Engineer: The target is membrane integrity-associated transporter subunit PqiC, from an Alphaproteobacteria bacterium.

Target sequence: MALVVALSACAGPPPREYVLRTTATVDPSATLGAASPVVQVERVVLPDYLDTRDIVTRRDREVVTSETGRWAERLSLGATRLLAASLAAHLNGVAVTSTQPIDPPVMRVAVDVLRFDVVHDGPVVLTARWTITDGTGQKSLATAQATLQESVAGTRDDAVVAAMSLALEKLANRISAGIEPNLARRN

Starting minibinder: GPDEETVEISINPELRDELLASAEEDEDGNLSFPDFPAMQRLEDEAARVEYDEDEGVFYFYFPINQ

In silico complex, binder last:
Amino acid sequence: MALVVALSACAGPPPREYVLRTTATVDPSATLGAASPVVQVERVVLPDYLDTRDIVTRRDREVVTSETGRWAERLSLGATRLLAASLAAHLNGVAVTSTQPIDPPVMRVAVDVLRFDVVHDGPVVLTARWTITDGTGQKSLATAQATLQESVAGTRDDAVVAAMSLALEKLANRISAGIEPNLARRN
Amino acid sequence: GPDEETVEISINPELRDELLASAEEDEDGNLSFPDFPAMQRLEDEAARVEYDEDEGVFYFYFPINQ
Repeated sequence: MALVVALSACAGPPPREYVLRTTATVDPSATLGAASPVVQVERVVLPDYLDTRDIVTRRDREVVTSETGRWAERLSLGATRLLAASLAAHLNGVAVTSTQPIDPPVMRVAVDVLRFDVVHDGPVVLTARWTITDGTGQKSLATAQATLQESVAGTRDDAVVAAMSLALEKLANRISAGIEPNLARRN
Repeated sequence: GPDEETVEISINPELRDELLASAEEDEDGNLSFPDFPAMQRLEDEAARVEYDEDEGVFYFYFPINQ
């Protein structure tokens, strides 16, 4: 009867695990074929303190990690996948991959995230620079930057995750503007 | 300012010249891009769109409270 008490004192409940998820729906009438162009999203570059499985908030200069939630995968991988999925939903007739395709892509997207902060009692702030290149990565086709914000509905991990997902979806929307004009020139 | 999100896009010169040749301009100087749906979608969401000829950069401004 007394042995169970010591184990309870050492452990809290395990953290919940979260994924970044796009709300964009795939148009079922959209068809990809052998002639569809392929765009590759390279692995997103994050500040080192963010590229973990910890869900991080900022209190001025202080970095605070959640004790109740974690990412199911490293944030850079989750962000890359969300951006690729969201871009695919924005671009009709375009295959978008987060991994290296077998055949060379027609374009590469390199995203450098300078800031992706969950401000304590404030919004998510996402600052990114990106470059769209040809399939070799040698020729710049477009460069861009933005600072985006999303409100956080409360203080729980699920509200933070939703706001970060929406910020990345907005970023994908902005990235698509540099992709589509260059696709038109292929013909 | 702090009440707007700004997207800055620099496009290679050949494509930029094609975009500008096809662009339409309203009486306030705002650009639209009817031949490029992704650019047009950003223009439709933006409060204003500007082009800086000296830098070769398109600026899209979005209200934060949208």

Analyst: All structures and binding effects here are computed, and none is measured.

Engineer: What happens if the binder changes glutamate 8 to asparagine and phenylalanine 36 to tyrosine?

Analyst: The pair is predicted to stabilize the complex, so this design becomes the parent. In the binder's first strand, Asn8 keeps the backbone hydrogen bond to target Gln145 but no longer packs against it. Tyr36, in a loop, rests on target Pro181 as phenylalanine did. Binder Asn12 gains hydrogen bonds to the target's Leu141 backbone and Asn182. Neither replacement can be credited alone.

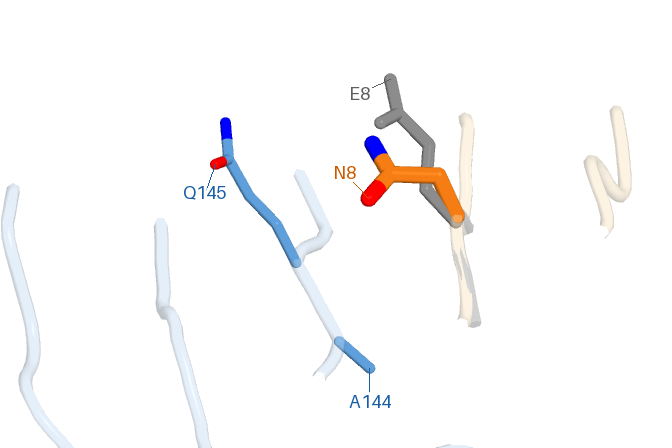
Glutamate 8 to asparagine near target Ala144 and Gln145, with the old side chain gray, the new one orange and target residues blue. The close-ups each come from a single predicted structure, whose polar contacts are dashed; the description keeps to bonds found in a majority of the models.

Engineer: What about glutamate 5 to tyrosine?

Analyst: The modelled interaction gets much weaker, with no reliable binding arrangement. In the parent's first strand, Glu5 packs against target Leu148, hydrogen-bonds to the Gln149 backbone and forms salt bridges with Lys170 and Arg174. A bulky, neutral ring probably suits that positively charged patch poorly.

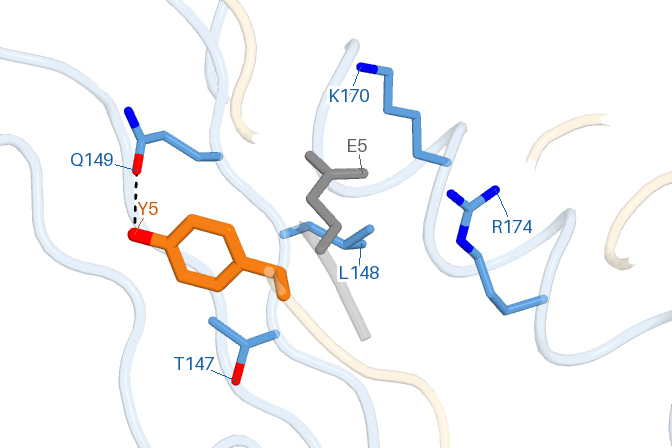
Glutamate 5 to tyrosine near target Leu148, Gln149, Lys170 and Arg174.

Engineer: And proline 37 to histidine with leucine 42 to tryptophan?

Analyst: These are predicted to destabilize the complex greatly, leaving its geometry uncertain. In the parent's second helix, Pro37 touches target Glu180, and Leu42 sits against Asn173, Arg174 and Ala177. Tryptophan may be too large there, though histidine could also be responsible.

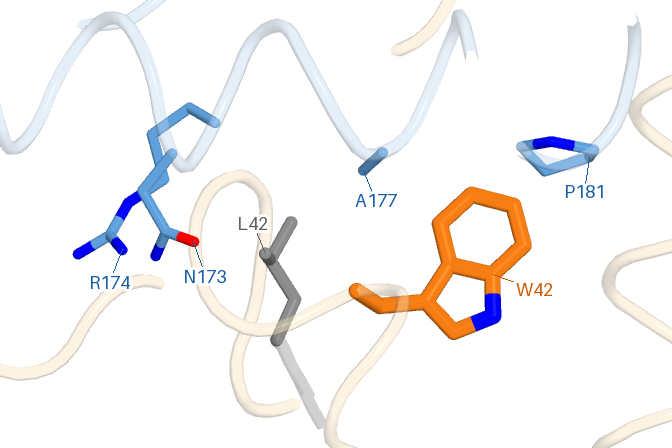
Leucine 42 to tryptophan, overlaid on the parent's pose, near target Asn173, Arg174 and Ala177.

Engineer: How do glutamate 18 to arginine and glutamate 45 to proline fare?

Analyst: The modelled interaction weakens sharply. Glu18, in the first helix, loses its salt bridge to target Arg185, and Glu45, in the second, loses its bridge to Arg174. Binder Asn12 and Leu15 also lose contacts. Arginine may repel Arg185 and proline may distort the helix, but their effects are not separated.

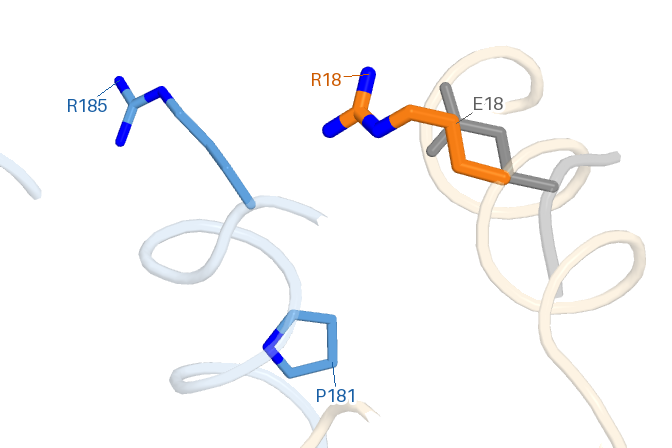
Glutamate 18 to arginine near target Pro181 and Arg185.

Engineer: What does isoleucine 11 to phenylalanine do?

Analyst: It is predicted to stabilize the complex and is carried into the new parent. Ile11, in the first strand, only grazes target Leu141 and Ala142, whereas Phe11 packs against Ala142 and Gly178. The ring likely fills room left by these small residues between the target's strand and helix, outweighing some packing lost at binder Val7 and Leu42.

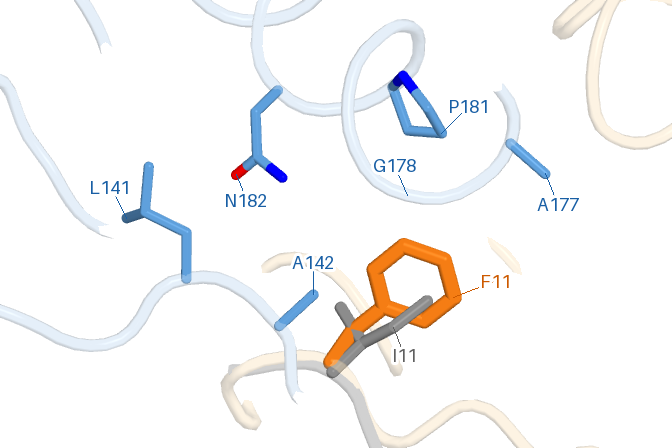
Isoleucine 11 to phenylalanine near target Leu141, Ala142 and Gly178.

Engineer: Suppose we change glutamate 5 to phenylalanine and tyrosine 36 to leucine?

Analyst: The modelled interaction gets weaker. Phe5 packs on target Leu148 and Arg174, but glutamate's salt bridge to Lys170 and hydrogen bond to Gln149 disappear. Leu36 loses hold of target Pro181, and contacts shift elsewhere too. Either replacement could contribute, although the loss echoes the earlier ring at position 5.

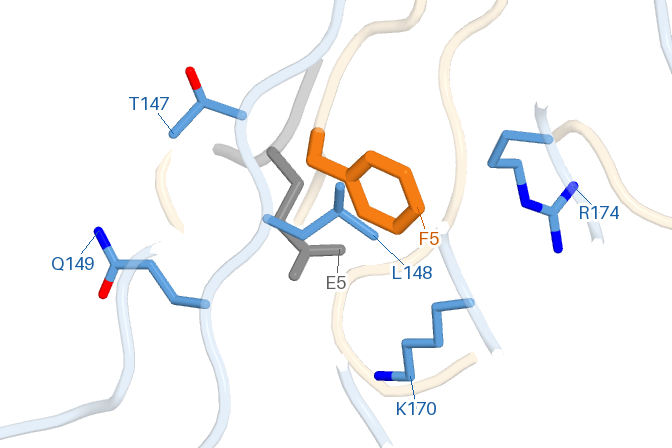
Glutamate 5 to phenylalanine near target Leu148, Gln149, Lys170 and Arg174.

Engineer: What about valine 7 to aspartate?

Analyst: This is predicted to destabilize the complex. In the first strand, Asp7 keeps valine's contact with target Arg174, adds a salt bridge to it and touches Ala146. However, binder Glu45 loses its own bridge, and Glu5 stops packing on target Lys170. Partly burying a charge, in place of a good strand former, may cost more than the new bridge returns.

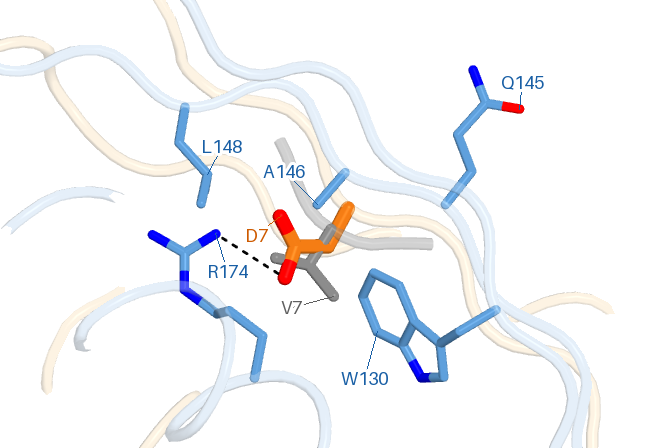
Valine 7 to aspartate near target Ala146 and Arg174.

Engineer: And asparagine 12 to tryptophan with leucine 15 to isoleucine?

Analyst: Predicted stability stays about the same, so the parent stands. Trp12, in a loop, keeps the backbone hydrogen bond to target Leu141 and adds packing on Lys139 and Leu141. In the first helix, Ile15 covers target Pro181, Asn182 and Arg185 just as leucine does. The added contact brings no evident benefit.

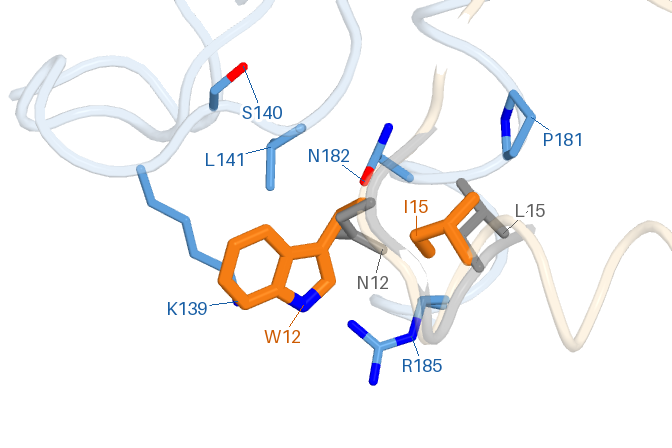
Leucine 15 to isoleucine and asparagine 12 to tryptophan near target Lys139, Leu141, Pro181, Asn182 and Arg185.

Engineer: Does glutamate 45 to aspartate matter?

Analyst: The modelled interaction barely changes, and Glu45 stays. The shorter side chain loses the salt bridge to target Arg174, while binder Ile64 picks up contact with Gln149. That bridge appears dispensable, so its loss alone probably does not explain the earlier result with Arg18 and Pro45.

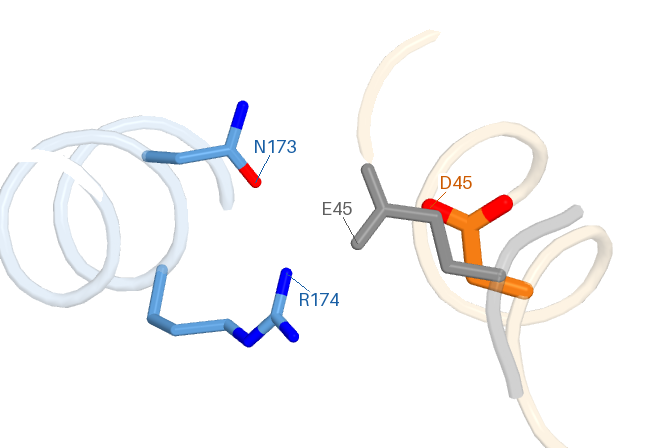
Glutamate 45 to aspartate near target Asn173 and Arg174.

Engineer: What comes of arginine 16 to phenylalanine and asparagine 65 to glycine?

Analyst: The modelled interaction gets stronger, making this the parent. Neither position, in the first helix and the tail respectively, holds a lasting target contact before or after. Binder Ile64 gains packing on target Gln149, and Asn12 trades its backbone bond with Leu141 for a hydrogen bond to the Ser140 backbone. These contacts do not clearly explain the gain.

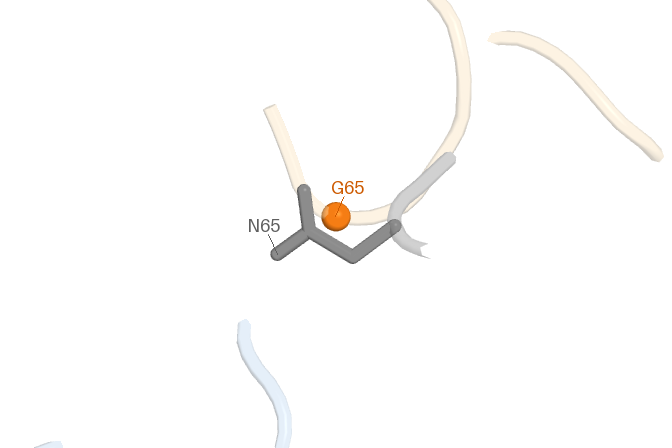
Asparagine 65 to glycine, with no target residue close enough to draw.

Engineer: How about asparagine 12 to leucine with aspartate 44 to lysine?

Analyst: The complex is predicted to be about as stable as with the parent. Leu12 still packs on target Leu141, but its nonpolar side chain cannot hydrogen-bond to Ser140. Position 44, in the second helix, makes no persistent target contact with either charge. Neither replacement is kept.

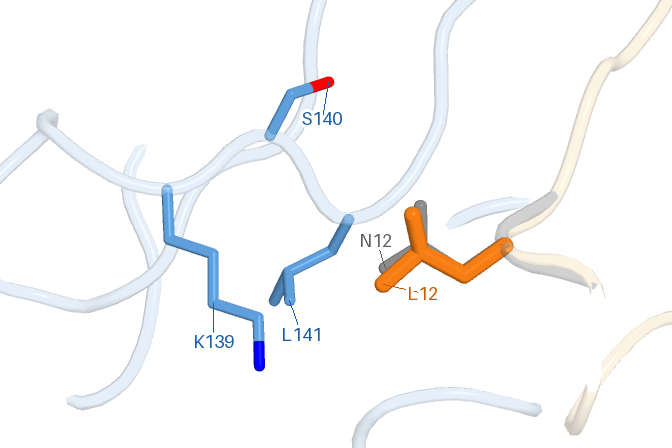
Asparagine 12 to leucine near target Lys139, Ser140 and Leu141.

Engineer: And asparagine 12 to leucine alone?

Analyst: Again the modelled interaction holds level. Packing on target Leu141 survives and the Ser140 bond goes, suggesting that this bond is optional and that Lys44 was hiding no substantial effect.

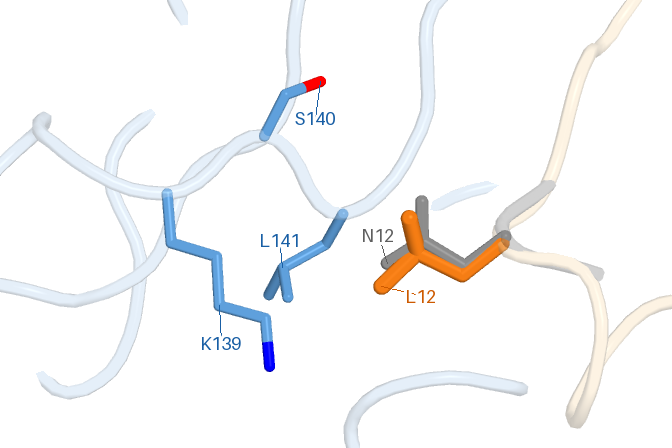
Asparagine 12 to leucine, on its own, near target Ser140 and Leu141.

Engineer: What does methionine 39 to leucine do?

Analyst: It leaves predicted stability essentially unchanged and is not adopted. Met39, in the second helix, just brushes target Ala177, Glu180 and Pro181. Leu39 hydrogen-bonds to Glu180 through its backbone, while binder Pro37 loses packing there, which may be an even trade.

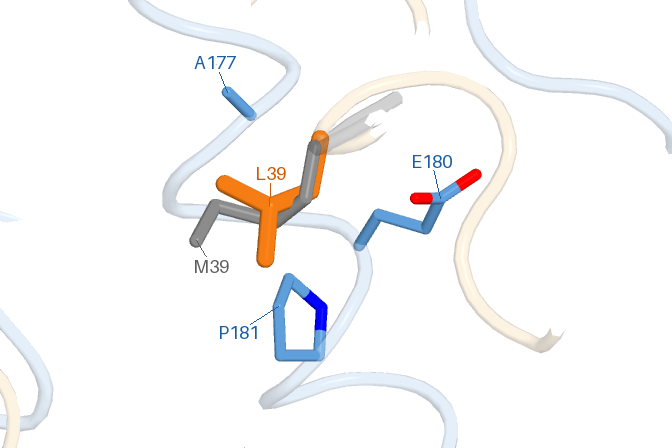
Methionine 39 to leucine near target Ala177, Glu180 and Pro181.

Engineer: What if methionine 39 to leucine comes with glutamate 45 to lysine?

Analyst: The modelled interaction is neither stronger nor weaker to speak of. The same trade occurs at target Glu180, and Lys45 only skims Arg174, without a salt bridge. Tolerance of a reversed charge supports the idea that position 45 need not be acidic.

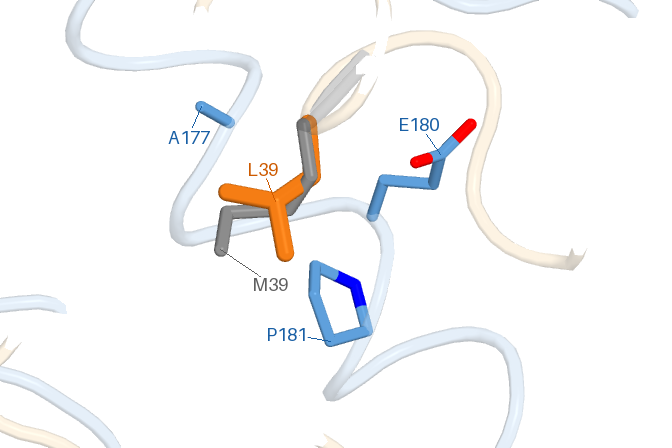
Methionine 39 to leucine, from the paired design, near target Ala177, Glu180 and Pro181.

Engineer: What about threonine 6 to glutamine?

Analyst: No real change in stability is predicted, so Thr6 remains. Gln6 preserves the first strand's backbone hydrogen bond with target Thr147, a bond that needs no particular side chain. Binder Val7 gains packing on Ala146 without apparent benefit.

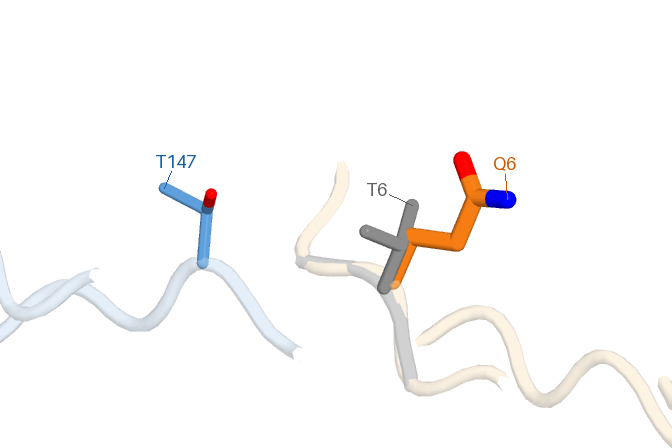
Threonine 6 to glutamine beside target Thr147.

Engineer: And leucine 19 to isoleucine with isoleucine 64 to proline?

Analyst: This design's modelled interaction roughly matches the parent's, which stays. Ile19, in the first helix, keeps leucine's hydrophobic contact with target Pro181. Pro64, in the tail, lets go of target Gln149, so that contact seems to contribute little.

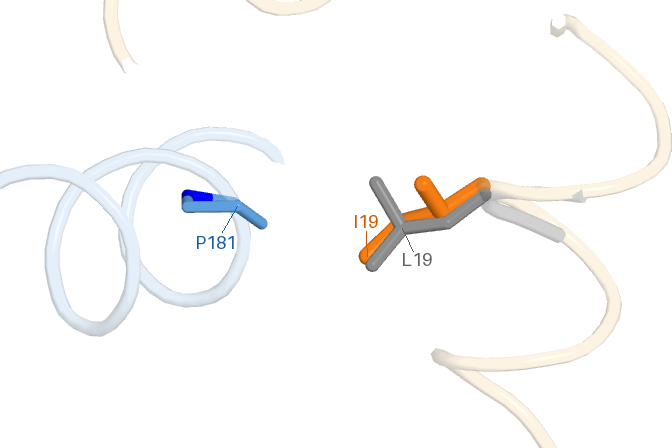
Leucine 19 to isoleucine beside target Pro181.

Engineer: How do tyrosine 36 to asparagine and phenylalanine 62 to tyrosine fare?

Analyst: Predicted stability hardly moves, and neither is retained. Asn36 gives up target Pro181, while Tyr62, in the last strand, keeps a ring against Arg174. Binder Phe11, Leu15 and Leu19 lose some packing, but Ala38 reaches target Pro181 and Arg41 forms a salt bridge with Glu180, perhaps compensating.

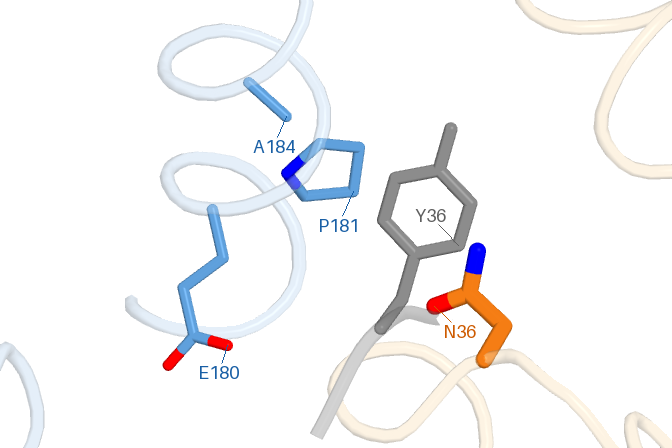
Tyrosine 36 to asparagine near target Glu180, Pro181 and Ala184.

Engineer: What happens with threonine 6 to valine?

Analyst: The modelled interaction stays much the same, and the parent is kept. Val6 loses the backbone bond to target Thr147, and binder Glu5 packs less on Lys170. Possibly offsetting this, binder Val7 gains contact with target Trp130 and Ala146, and Asn8 adds a hydrogen bond to the Gln145 backbone.

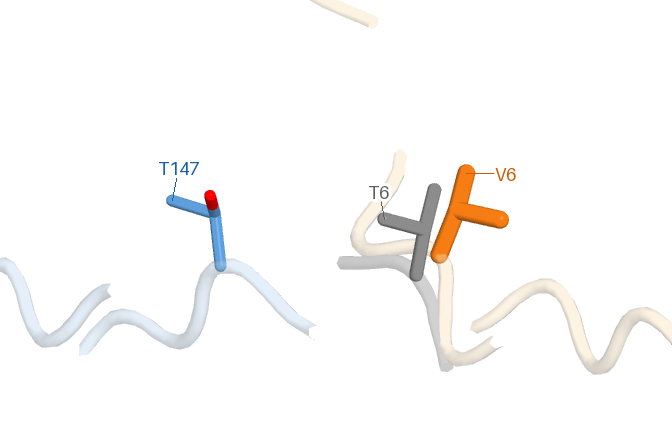
Threonine 6 to valine beside target Thr147.

Engineer: Which design is best overall?

Analyst: The one carrying Asn8, Phe11, Phe16, Tyr36 and Gly65. It is predicted to form a far more stable complex than the starting binder, with a confidently modelled interface.

Final sequence: GPDEETVNISFNPELFDELLASAEEDEDGNLSFPDYPAMQRLEDEAARVEYDEDEGVFYFYFPIGQ

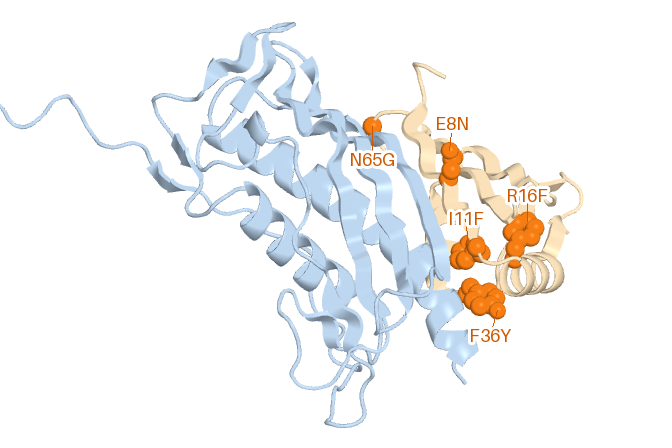
The final complex, with the target pale blue, the binder pale orange and side chains that differ from the start as orange spheres.

Engineer: What does this target want from a binder?

Analyst: The predictions favor a strand whose backbone, at binder positions 6, 8 and 10, pairs with target Thr147, Gln145 and Thr143. Along it, they favor glutamate at 5 beside target Lys170, uncharged valine at 7, and phenylalanine at 11 against Ala142 and Gly178, the only gain traced to a single replacement.

Against the target's helix, the favored design places aliphatic side chains at 15 and 19 on Pro181, Leu42 on Ala177, a ring at 62 on Arg174, and Glu14 and Glu18 beside Arg185. Binder positions 6, 12, 39, 44 and 64 tolerate the replacements tried, and 45 accepts either charge.

The predictions argue against rings at 5 and aspartate at 7. They also disfavor His37 with Trp42, and Arg18 with Pro45, though only as pairs.